Engineer: What surface does this binder cover on BamE, an outer membrane protein assembly factor from unclassified Betaproteobacteria?

The target sequence is MYTRALILMAALLCALPATAADPAPRGMPFEVYIRLEHGMTEGELVLRAGKPDHQSWDNVREGLKSYYYFPTLANPFITTISLRSGRIVDIERTRKTL

The starting 77-residue minibinder is GRRRRVLIFVRREETARRLVELFEGVEGARIRVEFYENRDFYLVEVEAPEIERDTMDTAITIAPEDILFMYKRRIEQ

Backbone model:
């Protein structure tokens, strides 16, 4: 999978994405989190909260996937949004432990 | 059925590699590793029908000072 050696070799060839790329992730601000609702579209979620830090399919056939907004120093919560066919069906916010 | 998913955030690539080796022994496991350069950590994502407590205990002891955060979920299948 992705190893530091592979990333470093790719970074030497395509260093630009790693060094000149996006600003540090912000996670999900509390004021955004409290306004999320079940049924909200994926597009509206991204518009309000930005791209997720990580995403994974829970069940491709059922259209279920998870968006993750990572904790930061200022916002020590991981926020997990479950989407079914592009709409929010679950919202979890968990304080980073440790 | 439901599956387990664990996100393990680690500082060093070597720790991530050792975790991959550990979880490769878990039946039905799917493992992804990503490096988040802007945050300077590795994410080890493990998804399996079940993950034994002994396996999770072992994961924690591999390099506890390198584990930044561990997040466990049950996910719909």
């Amino acid at each position: 999978m992705y190893t530091r050696a592979l990333i470093l070799m790719a970074a030497l060839l395509c260093a630009l994405p790693a060094t000149a790329a996006d600003p540090a992730p912000r996670g999900m601000p509390f004021e955004v989190y409290i306004r999320l609702e079940h049924g909200m579209t994926e597009g509206e979620l991204v518009l309000r909260a930005g791209k997720p830090d990580h995403q994974s399919w829970d069940n491709v056939r059922e259209g279920l996937k998870s968006y993750y907004y990572f904790p930061t120093l200022a916002n020590p919560f991981i926020t997990t949004i479950s989407l079914r066919s592009g709409r929010i069906v679950d919202i979890e916010r968990t304080r980073k432990t440790l | 059925g439901r599956r387990r998913r664990v996100l393990i955030f680690v500082r060093r690539e070597e720790t991530a590699r050792r975790l991959v080796e550990l979880f490769e022994g878990v039946e039905g496991a799917r493992i992804r590793v990503e490096f988040y350069e802007n945050r300077d950590f590795y994410l080890v994502e493990v998804e399996a029908p079940e993950i034994e407590r002994d396996t999770m205990d072992t994961a924690i002891t591999i390099a506890p000072e390198d584990i930044l955060f561990m997040y466990k979920r049950r996910i719909e299948q």

Analyst: It lies across a face of the target's strands, including H54, S56, D58, Y68 and T80, and reaches loops carrying P25, F70 and P71. All structures and binding effects here are computed, not measured.

Engineer: The opening round puts L43M and E45K in the binder's third strand. Is the effect on affinity positive, negative or null?

Analyst: Negative, as predicted. M43 keeps leucine's contact with target H54 and adds F70, while K45 still hydrogen-bonds to H54 and S56. However, the bond to target S56 from binder R32 gives way to one from R5. The charge reversal may unsettle these neighbouring arginines, but neither mutation is tested alone.

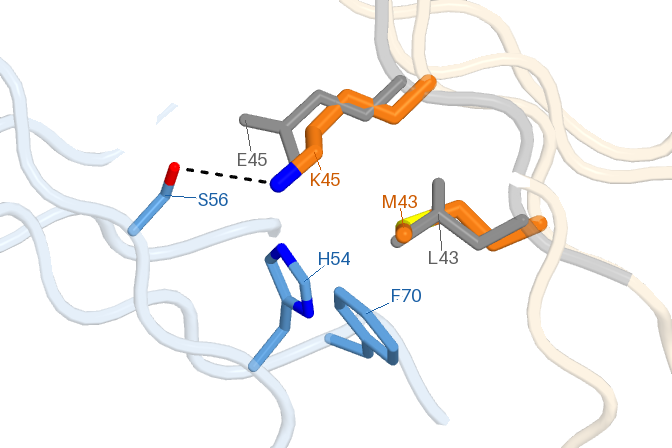
E45K and L43M near target H54, S56 and F70, with old side chains gray, new ones orange and target residues blue. In every panel, a dashed line is a polar contact in that particular model; the text goes by what most predictions agree on, which may be fewer bonds.

Engineer: If we introduce the loop mutations R39I and I67L, should we expect improvement?

Analyst: No, expect a decline. Binder R39 rests against target P25 and hydrogen-bonds to the P71 backbone. Isoleucine touches P23, A24 and P25 but cannot supply that bond, a plausible cost. Position 67 only grazes target L98 either way.

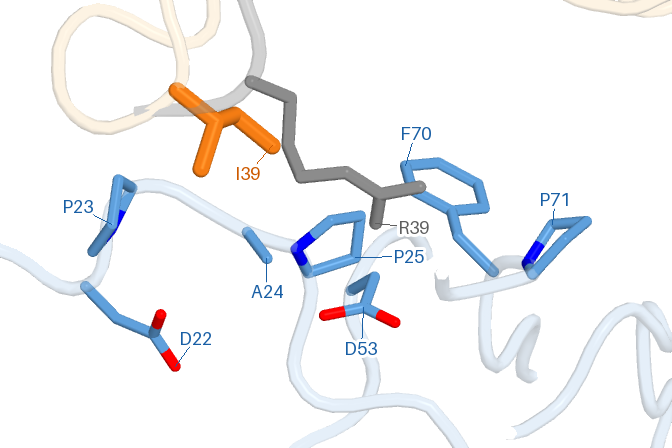
R39I with target P23, A24, P25 and P71.

Engineer: Does R39I paired with E45P make a better binder?

Analyst: No, a far worse one in the model. I39 again loses the target P71 bond, and P45 gives up glutamate's bonds to target H54 and S56. Proline also lacks the backbone NH used in strand pairing, so it may distort the sheet. The pose shifts, and binder R32 loses target S56.

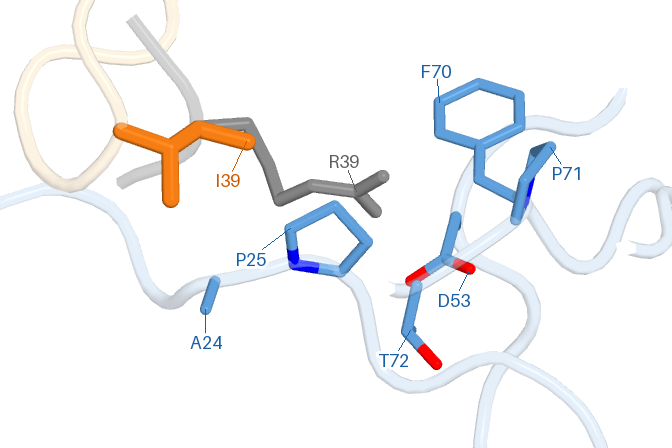
R39I with target A24, P25 and P71.

Engineer: True or false: E37F with F41L would outperform the running best.

Analyst: False, it is predicted to underperform. The binder's loop position 37 gains a contact with target P23, but L41 in the third strand loses phenylalanine's contact with target F70, and the pose moves. Leucine may be too short to replace that ring.

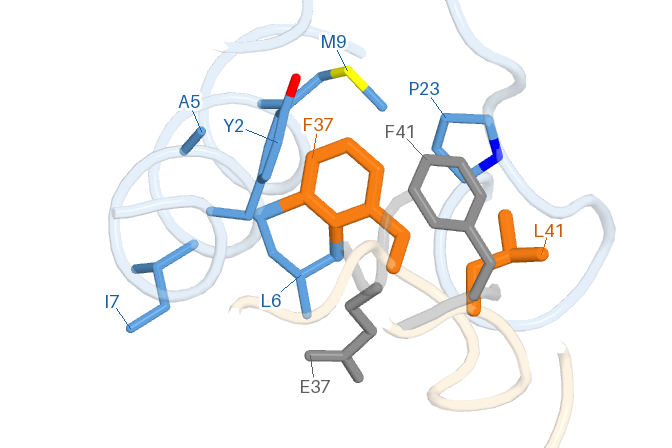
E37F and F41L, with the old binder laid onto the new pose, near target L6, I7 and P23.

Engineer: What is the effect of F35Y in the second strand with I60R in the second helix?

Analyst: Positive in the prediction, so this becomes the running best. Neither position touches the target steadily before or after, so the contacts do not explain the gain.

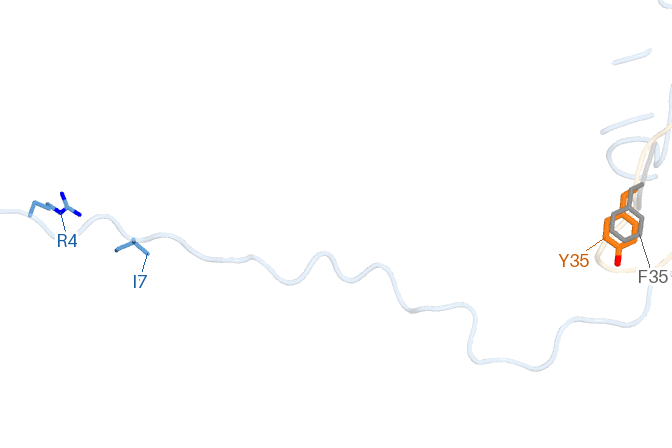
F35Y with target R4 and I7.

Engineer: Should we expect improvement from R5Y in the first strand with L43R?

Analyst: No, expect a steep decline, with no reliable placement of the binder. In the running best, R5 forms a salt bridge with target D58 and hydrogen-bonds to Y68 and the W57 backbone, while L43 leans on target H54. Losing the first charge or crowding a new one against H54 could each be responsible.

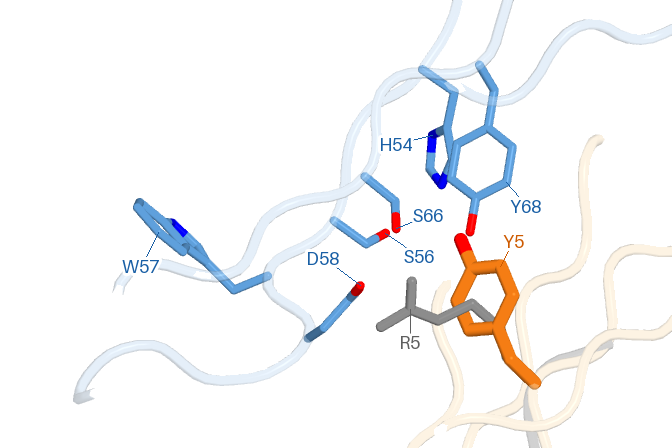
R5Y, with the variant laid onto the earlier design's pose, near target W57, D58 and Y68.

Engineer: Does Y36K in the second strand, together with R39Y, make a better binder?

Analyst: Yes, the model says it does, and both join F35Y and I60R in the running best. K36 preserves tyrosine's bonds to target H54 and the D53 backbone and its contact with F70, and also lies against H54. Where R39 touched only target P25 in the preceding design, Y39 meets P25, D53 and F70 and hydrogen-bonds to D53 and the G27 backbone. A ring with a polar tip seems suited to this mixed patch, though the credit belongs to the pair. Binder E34 loses its bond to target H54.

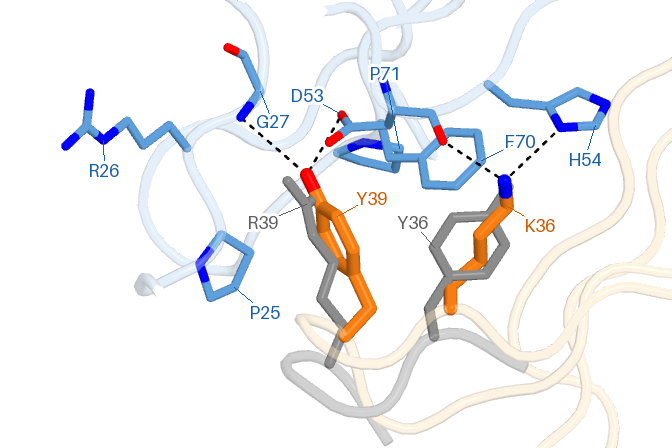
R39Y and Y36K among target P25, G27, D53, H54 and F70.

Engineer: True or false: T61E in the second helix with Y71F in the fourth strand would outperform the running best.

Analyst: False, the prediction is weaker binding. Position 61 has no steady target contact either way. Binder F71 still sits against target Y68, I78 and T94, but without the hydroxyl it cannot bond to T80 and E92. Binder R73 also loses its bond to target S82.

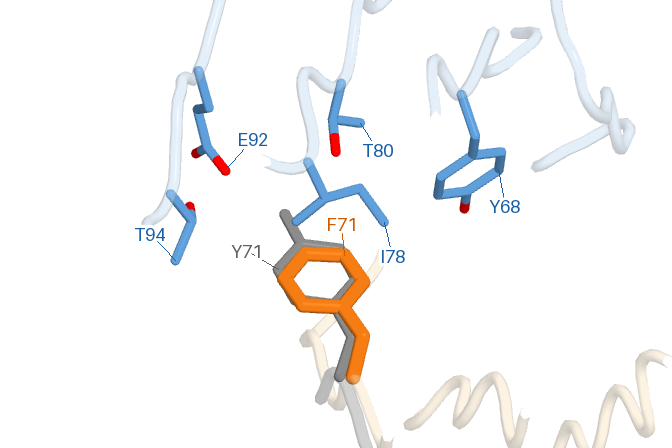
Y71F with target Y68, I78, T80, E92 and T94.

Engineer: And the effect of Y71F with E76P, further along that strand?

Analyst: Negative for predicted affinity. The bonds to target T80 and E92 vanish again. P76 settles against target D58, which glutamate only brushed, but binder Q77 loses its bond to the D58 backbone. Declining with either partner suggests that the tyrosine hydroxyl matters.

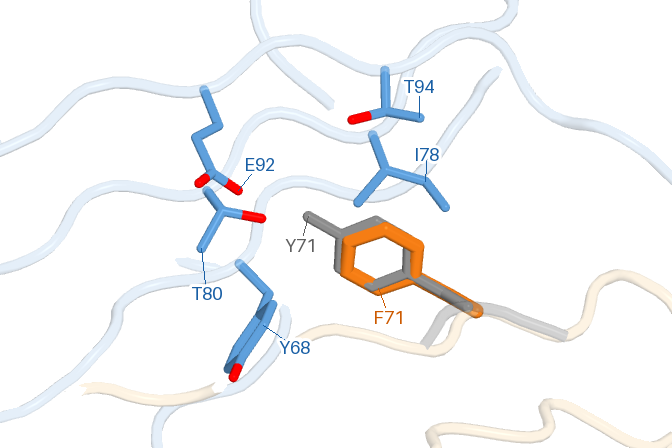
Y71F beside target T80 and E92, with Y68, I78 and T94.

Engineer: If we introduce K36Q and E45F, should the binder improve?

Analyst: No, expect a large decline, and the model finds no dependable pose. Both original side chains hydrogen-bond to target H54, with K36 also reaching the D53 backbone and E45 reaching S56. Glutamine is shorter than lysine and uncharged, and phenylalanine cannot replace glutamate's bonds, so the pair may dismantle the network around H54.

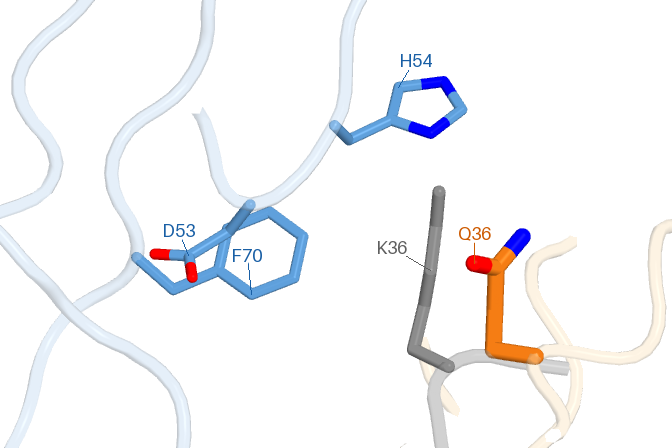
K36Q with target D53, H54 and F70.

Engineer: Does F9L in the first strand, with E37K, make a better binder?

Analyst: No, it is predicted to be about the same, so the running best stays. L9 keeps phenylalanine's contact with target F70. K37 removes an acid from near target D22 but gains no steady partner. Elsewhere, binder L7, Y39 and I67 gain contacts while K36 and F41 lose target F70, so small effects may cancel.

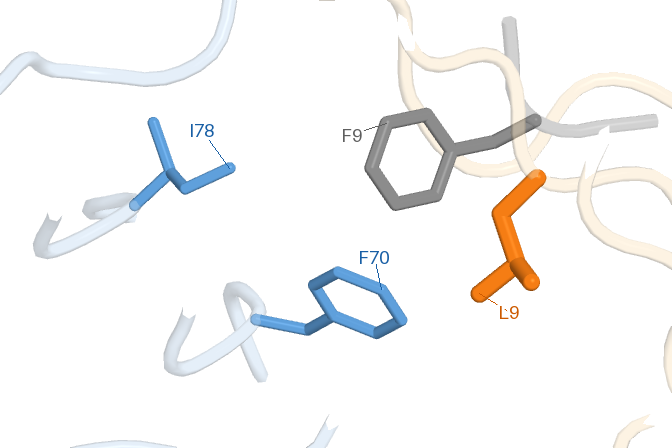
F9L with target F70 and I78.

Engineer: True or false: R5Y with E34F in the second strand would outperform the running best.

Analyst: False, it is expected to fall far short. Y5 lies against target S56 and Y68 but forfeits arginine's hydrogen bonds and its salt bridge to D58. F34 makes fuller contact with target H54 than glutamate did. The added ring contacts seem a poor exchange for that polar anchor.

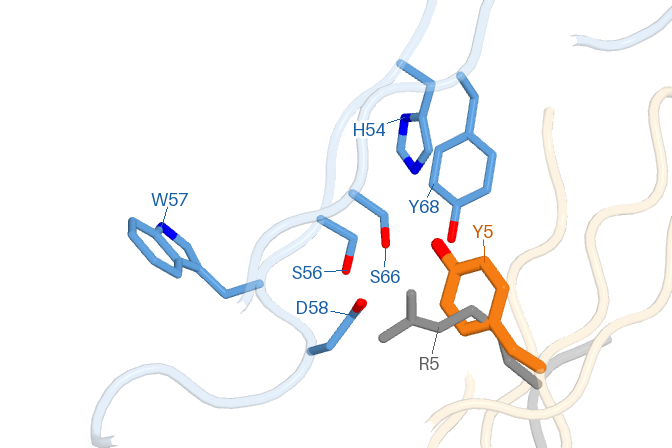
R5Y with target S56, W57, D58 and Y68.

Engineer: Is the effect of K36Y with L43I positive, negative or null?

Analyst: Strongly negative in the model. The restored Y36 holds target H54 but misses the D53 backbone and F70, both of which it reached in the starting design. Perhaps it fits differently beside binder Y39. I43 keeps target H54 and adds F70, though its branching could alter the local fit. The two effects cannot be separated.

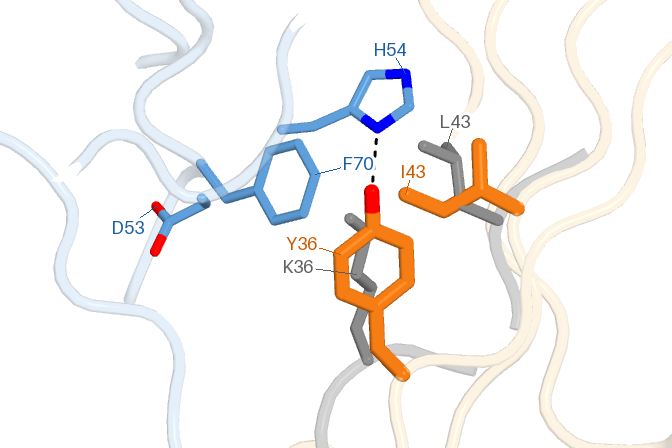
K36Y and L43I with target D53, H54 and F70.

Engineer: Should we expect improvement from R5S with F9Y?

Analyst: No, expect a large drop. Y9 maintains contact with target F70, but little S5 only skims Y68, leaving the bonds to W57 and D58 unmade. Binder E47 also ends up near target D58, acid against acid. Every variant so far that replaces R5 fares much worse, which suggests its reach and charge both count.

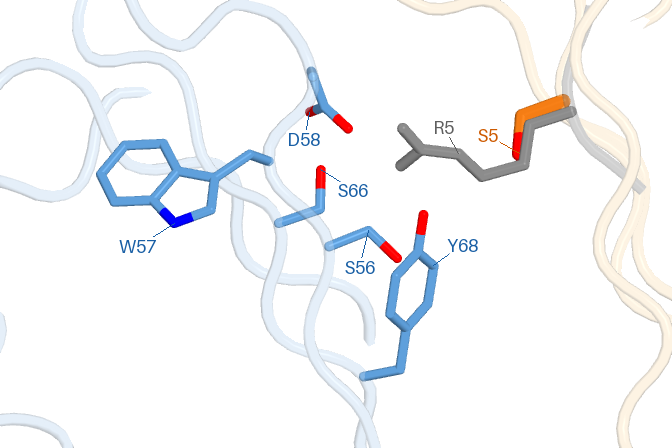
R5S with target W57, D58 and Y68.

Engineer: Do L68P and Y71L, both in the fourth strand, make a better binder?

Analyst: No, a much worse one by prediction. Binder L71 retains target Y68 and I78 but loses T94 and the bonds to T80 and E92. Binder position 68 hardly meets the target either way, so any harm from proline probably comes through the strand's shape.

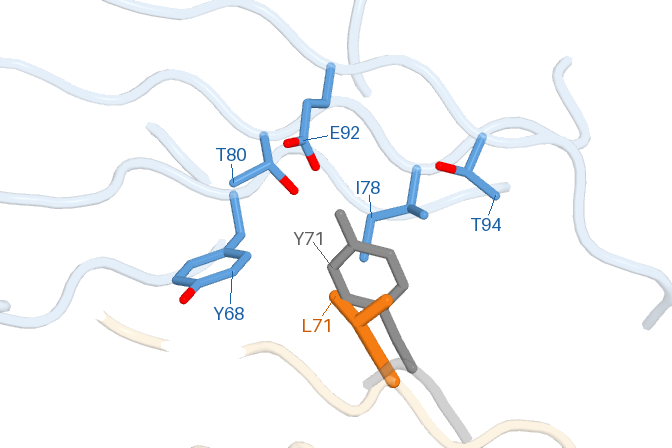
Y71L with target Y68, I78, T80, E92 and T94.

Engineer: True or false: Y71A with R73M in the same strand would outperform the running best.

Analyst: False, it is predicted to underperform badly. Alanine gives up the tyrosine's bonds and nearly all its packing. M73 still touches target Y68, but loses arginine's contact with T80 and its hydrogen bonds to S66, Y68 and S82. These hydroxyl-bearing target residues appear to need polar partners.

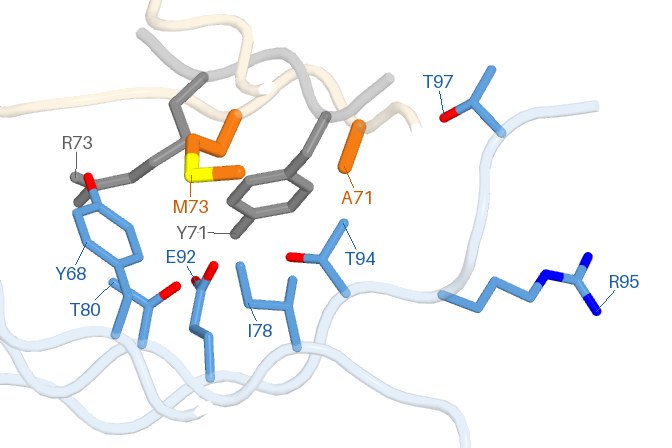
R73M and Y71A with target Y68, I78, T80, E92 and T94.

Engineer: What is the effect of F9M with E34R?

Analyst: Strongly negative for modelled affinity. M9 keeps target F70, and position 34 goes from a glancing contact with target H54 to nothing steady, which explains little. Elsewhere, binder K36 and Y39 lose target F70 and Y71 loses T94, so the harm may be indirect.

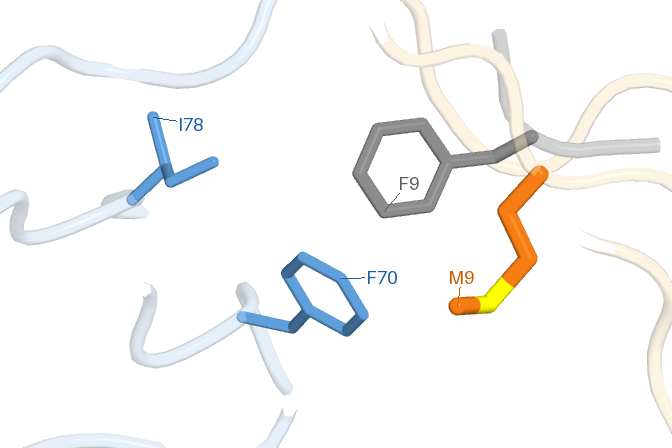
F9M with target F70 and I78.

Engineer: Which design comes out best overall?

Analyst: The one carrying F35Y, I60R, Y36K and R39Y. It is predicted to bind far better than the start, with a confidently modelled interface.

Its sequence is GRRRRVLIFVRREETARRLVELFEGVEGARIRVEYKENYDFYLVEVEAPEIERDTMDTARTIAPEDILFMYKRRIEQ

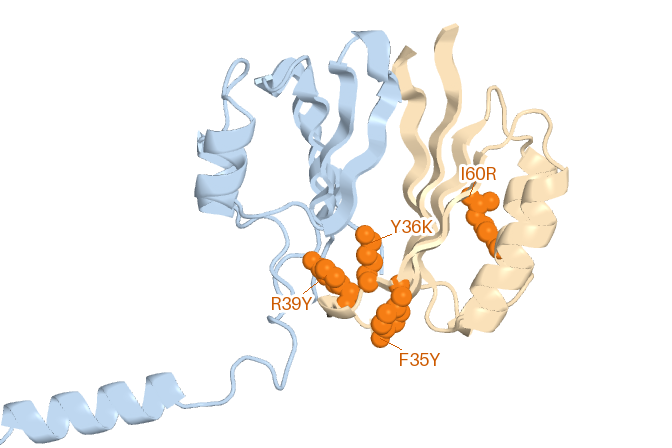
The whole final complex, with the target pale blue, the binder pale orange and side chains that differ from the start as orange spheres.

Engineer: So what does this target want from a binder?

Analyst: The predictions favor long polar side chains and tyrosines across its strands, although mutations always come in pairs, so individual roles are inferred. Keep binder R5 for target W57, D58 and Y68, and R73 for target S66, Y68 and S82. Binder Y71 supplies both a ring for target Y68, I78 and T94 and a hydroxyl for T80 and E92. Around target D53, H54 and S56, the favored arrangement is binder K36 with Y39, alongside E45 and L43.

Target F70 suits hydrophobic neighbours such as binder F41 and F9, with leucine apparently tolerated at 9. Binder Y35 and R60 are favored together for reasons the contacts leave open. The predictions argue against prolines in the binder's strands, shrinking position 71, and trading hydrogen bonds or the salt bridge for extra nonpolar contact.